# Designing a minibinder for a phosphatase-like domain

The starting design is a 64-residue minibinder that rests two helices against its target, the beta-lactamase hydrolase-like protein phosphatase-like domain-containing protein from Alphaproteobacteria. All structures and binding effects described here are computed predictions, not measurements.

Target sequence, possibly a single domain: MELHKLTDDLDVAGQIEPSDIPEIASKGIKTIICNRPDNESPGQPTFGEIDKIAQENGIKTIYHPIRAANAISDADAEIFEKELAEAEKPVLAFCRSGTRSTFIWSLSQAGKIPAQQIALTAMRAGYDISPVYQRLEK

Starting binder: MTEGERQARIALLREKIRVFTRGRRKLREEVRNGEVTDPAEIRRRMTFFTNLIRRAKRELAALQ

Co-folded model of the target and the binder:
Amino acid sequence: MELHKLTDDLDVAGQIEPSDIPEIASKGIKTIICNRPDNESPGQPTFGEIDKIAQENGIKTIYHPIRAANAISDADAEIFEKELAEAEKPVLAFCRSGTRSTFIWSLSQAGKIPAQQIALTAMRAGYDISPVYQRLEK
Amino acid sequence: MTEGERQARIALLREKIRVFTRGRRKLREEVRNGEVTDPAEIRRRMTFFTNLIRRAKRELAALQ
Repeated sequence: MELHKLTDDLDVAGQIEPSDIPEIASKGIKTIICNRPDNESPGQPTFGEIDKIAQENGIKTIYHPIRAANAISDADAEIFEKELAEAEKPVLAFCRSGTRSTFIWSLSQAGKIPAQQIALTAMRAGYDISPVYQRLEK
Repeated sequence: MTEGERQARIALLREKIRVFTRGRRKLREEVRNGEVTDPAEIRRRMTFFTNLIRRAKRELAALQ
């Protein structure tokens, strides 16, 4: 399992397994946001399976599925920003590869930090946000 | 600006150039491998990298 640091308070990752959760807890993660809809791929853990083990390890969960990387609304990005602001930190957000989690974070920061800084931050974490970059420029 | 501040800004701009150049190379590889196929998407994303690299290079030149 590989976590990619996006900010001091936020890591992103690809699909995690229930068996990864004790290690995630040992790293100090307090909240997991699941950005992957259930039933995307054969053998995918459900959110419910992740949530059950997370609770056993003292980790809160939020189910915020993003069905398509290219269809994240501004309203959805605002909800994600609120979830991050209210969550117990540090937070881990995951989807299949971490890309959707990074995109919604990026959109949540639009107009709050410079678009180039958002892009650099994402690229340092290993994520190319060029598909949504025009939406980061106000 | 102090010399320390100038050198830190130069280092950041060089990192931007390196990071975004590597990203553009990776996108080119994805196109070659058939992982990205929509011409409009390819053009938009290549322009993104090219513009960021050019801006960083222009700013870097202004500090040297």

On the binder's first helix, K16, V19 and F20 cover a hydrophobic patch formed by target A119, L120 and M123, while E15 makes a salt bridge with target R124. On the second, F48 lies against target A119, S130 and Y133, and R45 pairs with D128 in a target loop.

Each step mutates the incumbent, the best design so far. Residues numbered above 64 always belong to the target.

## Step 1: K to M at position 16, R to E at position 55

What follows from replacing a positive residue on each helix?

Prediction: Computed binding goes up sharply, and this becomes the incumbent. M16 gives up lysine's hydrogen bond to target Q116 but packs against Q116 and L120, and binder E15 gains contact with L120. Methionine plausibly suits this greasy surface, whereas E55 sits near the like-charged target E137, but neither mutation is tested alone.

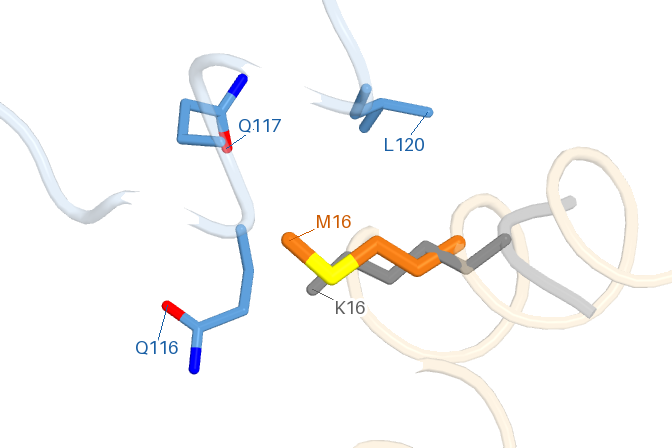
K to M at position 16 near Q116, Q117 and L120, with the old side chain gray, the new orange and target residues blue. Throughout, dashed lines are the polar contacts of just the one model drawn; some don't hold up in repeat predictions, and the text doesn't count them.

## Step 2: R to K at position 45

Can lysine stand in for arginine here?

Prediction: The mutation is predicted to be tolerated, with no clear gain, so the incumbent keeps R45. Both side chains form a salt bridge with target D128, suggesting that either positive group serves.

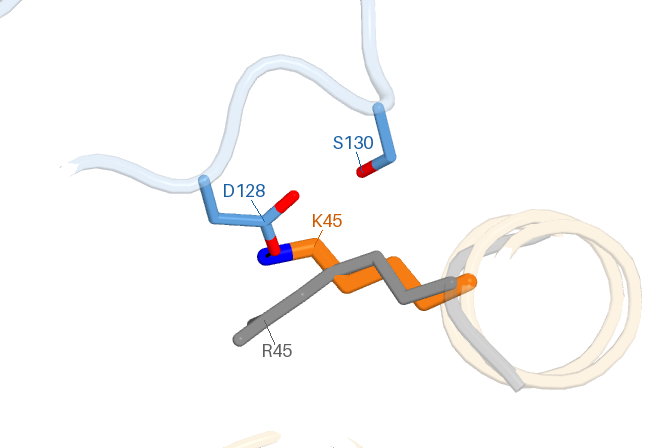
R to K at position 45, near target D128 and S130.

## Step 3: R to N at position 45, F to L at position 48

How do smaller side chains fare on the second helix?

Prediction: The variant is predicted to bind much worse and is dropped. It cannot be placed reliably, so its contacts are unknown. Asparagine lacks the charge that pairs with target D128, and leucine lacks the ring that meets Y133; either loss could matter.

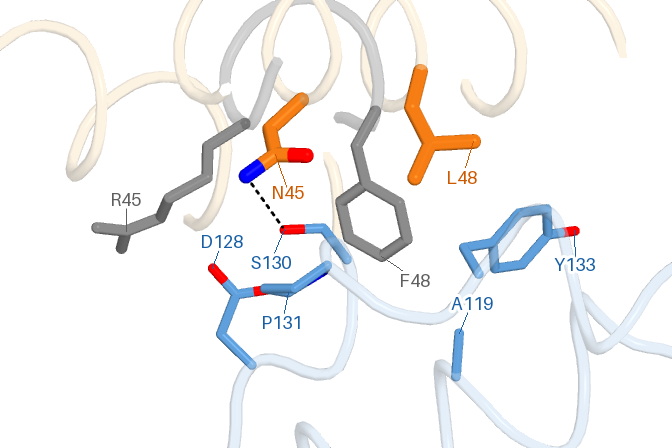
R to N at position 45 and F to L at position 48, near target D128, S130 and Y133.

## Step 4: E to Q at position 15, F to E at position 20

What if a negative charge moves along the first helix?

Prediction: Computed binding goes down steeply, and the incumbent stays. No dependable bound arrangement emerges. Likely costs are losing the salt bridge to target R124 and putting a carboxylate against nonpolar A119 and L120.

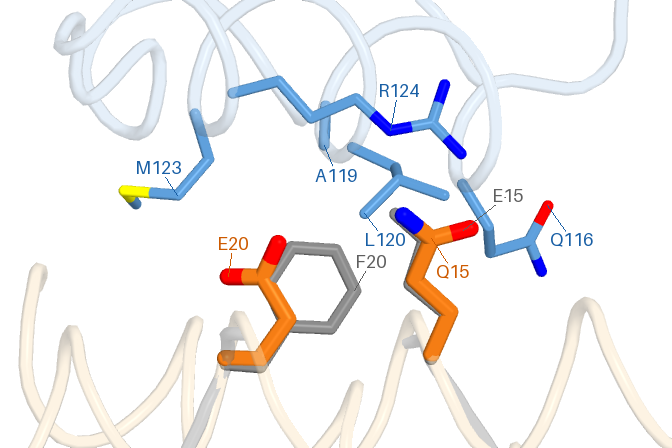
E to Q at position 15 and F to E at position 20, overlaid on the incumbent's pose near target A119, L120 and R124.

## Step 5: F to W at position 20, R to L at position 45

What do a larger ring and a nonpolar replacement for arginine do?

Prediction: Together they are predicted to be very damaging and are discarded. The binder's placement is uncertain. Tryptophan may crowd target A119 and L120, where phenylalanine fits, and leucine cannot form the salt bridge with D128.

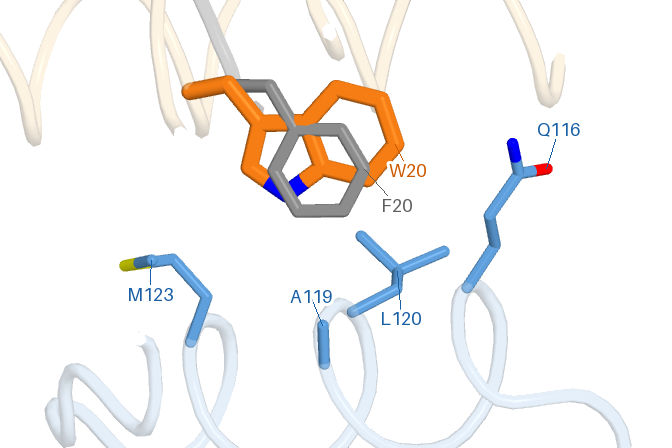
F to W at position 20, near target A119, L120 and M123.

## Step 6: E to W at position 15, R to T at position 44

How does exchanging two charged residues for neutral ones turn out?

Prediction: It is predicted to impair binding severely, so the incumbent stands. The mutations remove the glutamate paired with target R124 and the arginine touching S130 and P131. Without a trustworthy model of the complex, the cause stays open.

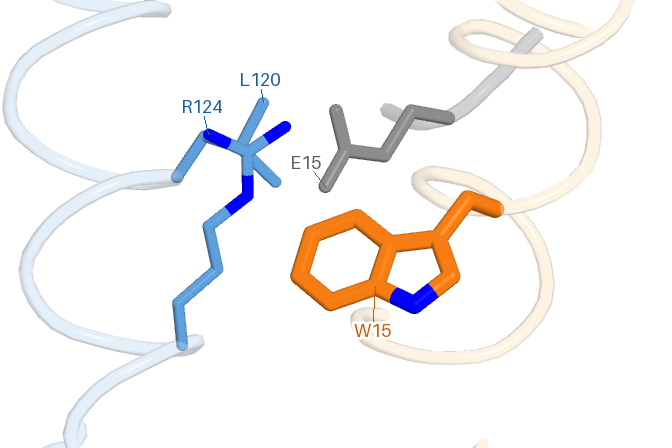
E to W at position 15, near target L120 and R124.

## Step 7: E to Q at position 59

Does turning this acid into an amide matter?

Prediction: It is predicted to improve binding and is carried forward. E59 has no stable target contact, whereas Q59, on the second helix, hydrogen-bonds to target Q116. An amide can both donate and accept hydrogen bonds, which may explain the gain.

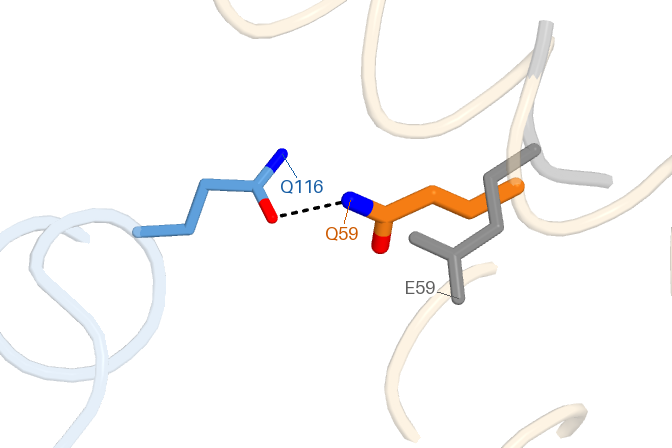
E to Q at position 59, near target Q116.

## Step 8: G to E at position 4

What does a glutamate early in the first helix do?

Prediction: Computed binding is essentially unchanged, and G4 stays. Neither residue makes lasting contact with the target.

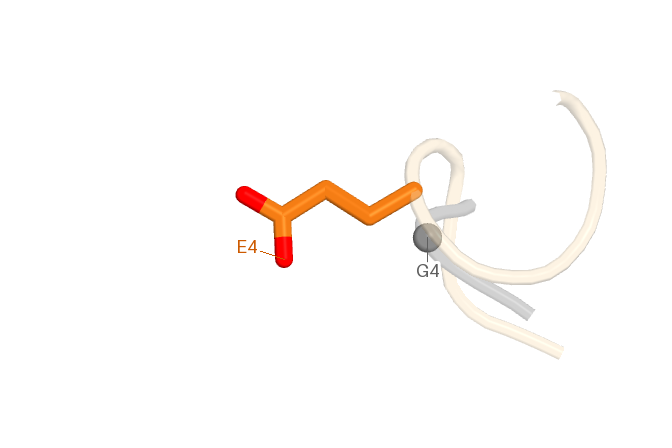
G to E at position 4, with no target residue close enough to draw.

## Step 9: L to F at position 12, F to Y at position 48

How does the interface take an extra ring and a hydroxyl?

Prediction: The pair is predicted to be advantageous, giving a new incumbent. L12 only grazes target Q117 and L120, while F12 packs against both and Q116. Y48 keeps S130 and Y133 and adds loop residues D128 and I129. Elsewhere, binder F20 gains M123 and R44 engages S130 and P131, although L52 leaves Q116. Broader packing probably helps.

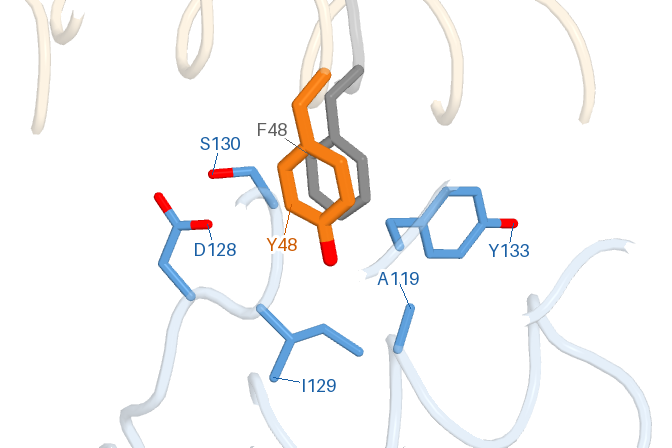
F to Y at position 48, near target D128, I129, S130 and Y133.

## Step 10: R to Y at position 44, R to Q at position 45

What happens when both neighboring arginines are replaced?

Prediction: The design is predicted to bind far worse and is set aside. It has no reliable docked position. Losing the salt bridge to target D128 is a plausible cause, though R44's contacts with S130 and P131 may also count.

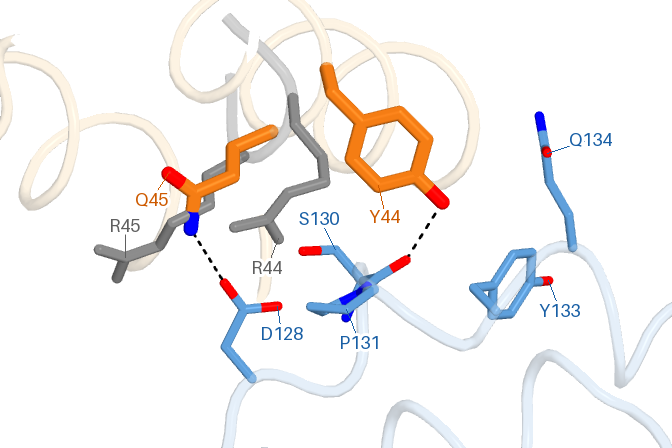
R to Y at position 44 and R to Q at position 45, near target D128, S130 and P131.

## Step 11: F to E at position 12, Y to F at position 48

What comes of trading one ring for an acid and removing another's hydroxyl?

Prediction: Computed binding goes down, and neither mutation is kept. E12 hydrogen-bonds to target Q117 but lacks phenylalanine's packing. F48 gains A119 while losing D128 and I129. Binder F20 also loses M123, though L52 regains Q116. Either mutation could be responsible.

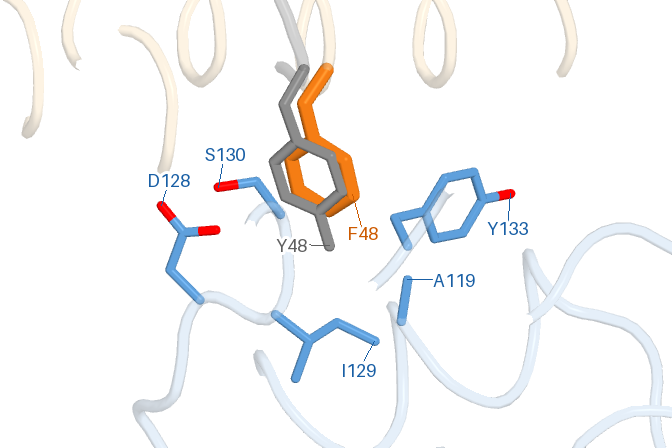
Y to F at position 48, near target A119, D128, I129 and Y133.

## Step 12: Y to F at position 48

What does removing the hydroxyl do by itself?

Prediction: It is predicted to impair binding, so Y48 remains. F48 touches the same target residues, so local contacts do not explain the drop, although binder Q59 loses its hydrogen bond to Q116. This supports a role for tyrosine in step 9 and leaves F12's share unresolved.

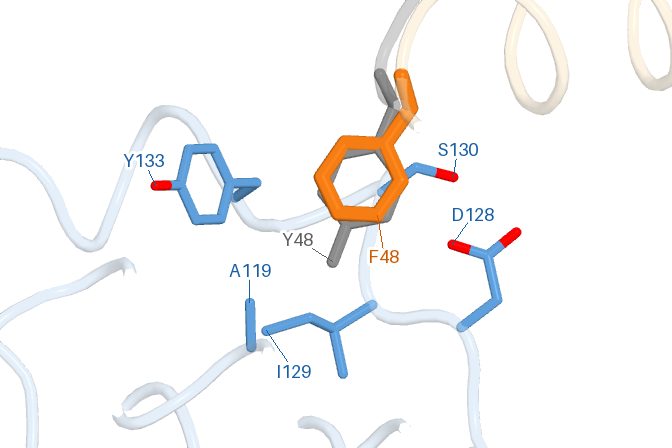
Y to F at position 48, near target D128, I129, S130 and Y133.

## Step 13: E to F at position 15, E to T at position 55

How does the binder fare without these two glutamates?

Prediction: It is predicted to bind much worse, and the incumbent holds. F15 still lies against target L120 and R124 but cannot form the salt bridge, and binder F12, M16 and Y48 lose some packing. Position 55 only brushes Q116 either way, making position 15 the likelier cause.

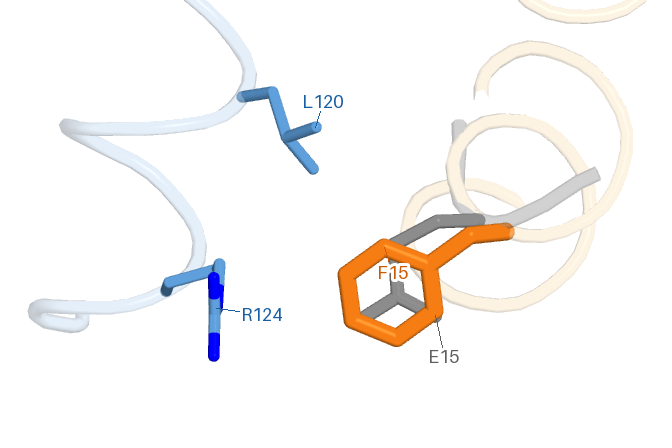
E to F at position 15, near target L120 and R124.

## Step 14: R to M at position 44, A to E at position 56

What if the second helix loses a positive charge and gains a negative one?

Prediction: Computed binding goes down sharply, and the pair is rejected. M44 rests on target S130 and P131 without arginine's hydrogen bond, and E56 loses alanine's faint contact with Q116. Binder F49 gains D128, but F12 and Q59 lose Q116, and E15 loses L120.

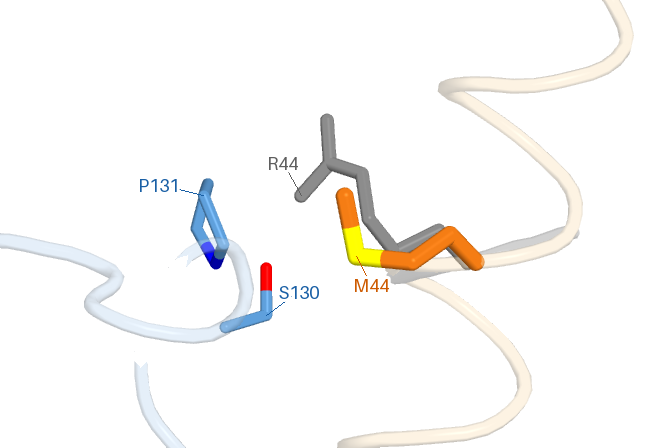
R to M at position 44, near target S130 and P131.

## Step 15: F to A at position 20

What results from trimming this side chain to a methyl group?

Prediction: The mutation is predicted to be damaging, so F20 stays. Alanine keeps target M123 but no longer reaches A119 or L120, probably leaving the patch underfilled. Binder M16 picks up M123, while Y48, F49 and Q59 lose contacts.

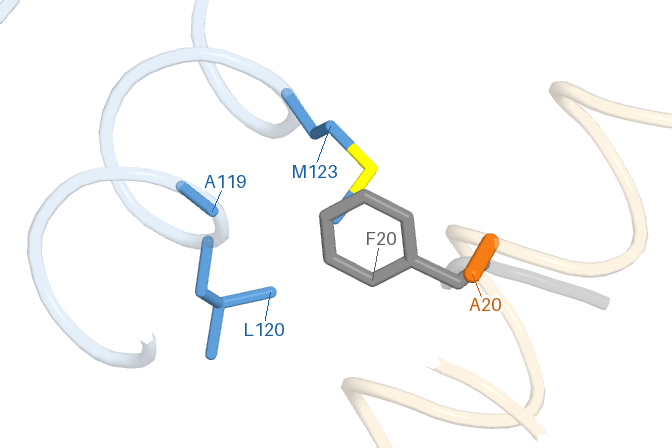
F to A at position 20, near target A119, L120 and M123.

## Step 16: Y to H at position 48

Can histidine take tyrosine's place?

Prediction: It is predicted to impair binding greatly and is not adopted. H48 retains target S130 and Y133 but loses D128 and I129. Binder F49 gains D128, and Q59's hydrogen bond disappears. The smaller, more polar ring seems to cover the loop less well.

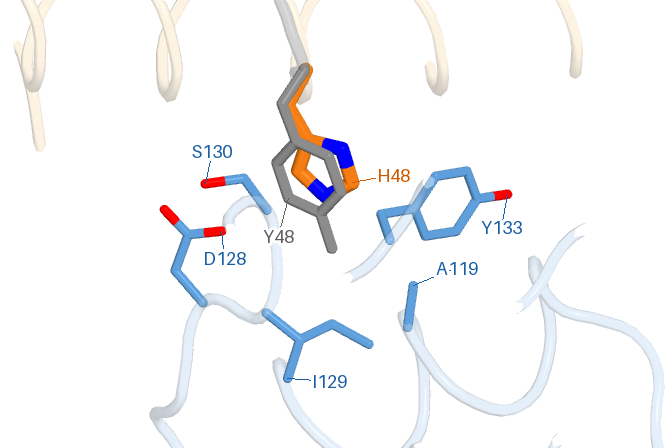
Y to H at position 48, near target D128, I129, S130 and Y133.

## Step 17: F to L at position 20, R to E at position 44

How does a smaller hydrophobic residue combine with a charge reversal?

Prediction: The variant is predicted to bind far worse and is dropped. L20 keeps only target M123, and binder M16 loses L120. E44 scarcely reaches S130 and P131, although F49 gains D128. Thinner packing and an acid near the loop bearing D128 may both contribute.

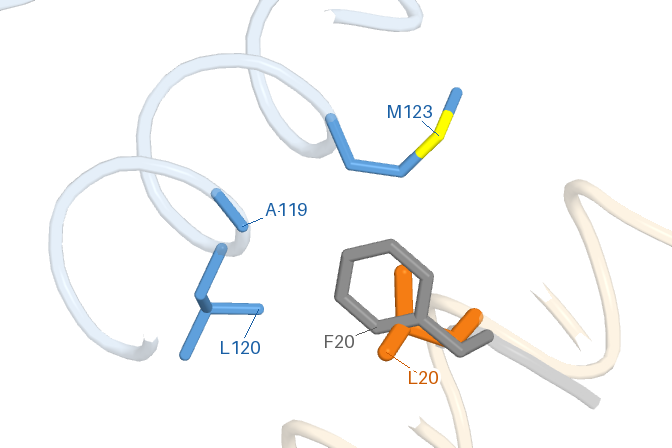
F to L at position 20, near target A119, L120 and M123.

## Step 18: V to I at position 36, R to M at position 44

How does M44 fare alongside a mutation in the binder's loop?

Prediction: The pair is predicted to be tolerated, with no clear gain, and the incumbent stays. Neither residue at position 36 steadily touches the target. M44 again trades the S130 hydrogen bond for packing, and binder F49 gains D128. That bond therefore looks dispensable, pointing to E56 as the likelier problem in step 14.

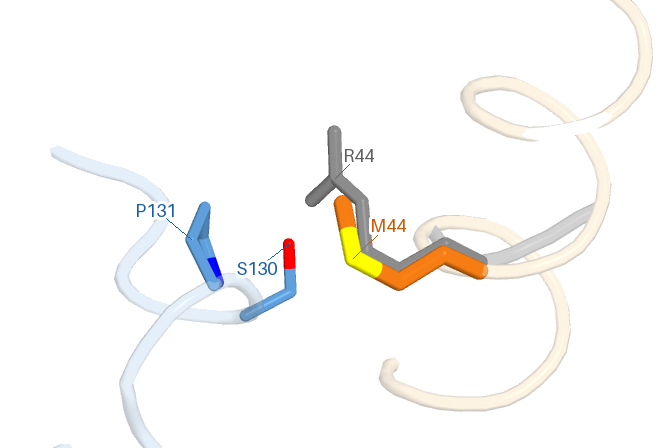
R to M at position 44, near target S130 and P131.

## The final design

The best design overall comes from step 9 and is predicted to bind far better than the start. It carries the new residues F12, M16, Y48, E55 and Q59.

Final binder: MTEGERQARIAFLREMIRVFTRGRRKLREEVRNGEVTDPAEIRRRMTYFTNLIREAKRQLAALQ

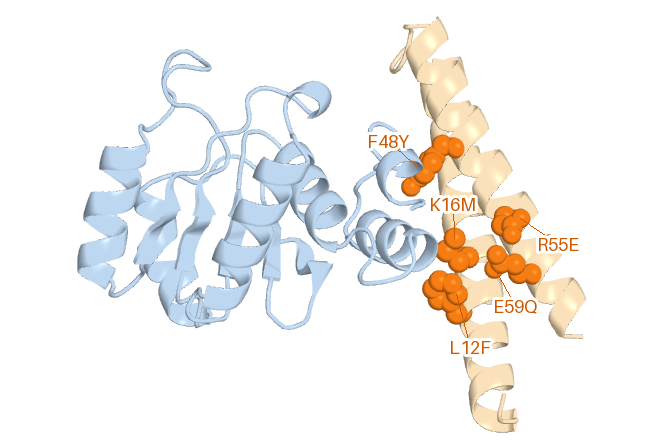
The final complex, with the target pale blue, the binder pale orange and side chains that differ from the start as orange spheres.

## What this target wants

On the binder's first helix, the predictions favor hydrophobic cover around target A119, L120 and M123. F12, M16, V19 and F20 supply it, with the most direct evidence for F20. Beside them, glutamate at position 15 pairs with target R124.

On the second helix, they favor arginine or lysine at position 45 for target D128, tyrosine at 48 against the loop and Y133, and glutamine at 59 for Q116. Position 44 appears to accept arginine or methionine.

The predictions argue against shrinking F20 or replacing Y48 with phenylalanine or histidine. Removing the charge at position 15 or 45, or placing glutamate at 20, 44 or 56, also looks unfavorable, though that evidence comes only from paired mutations.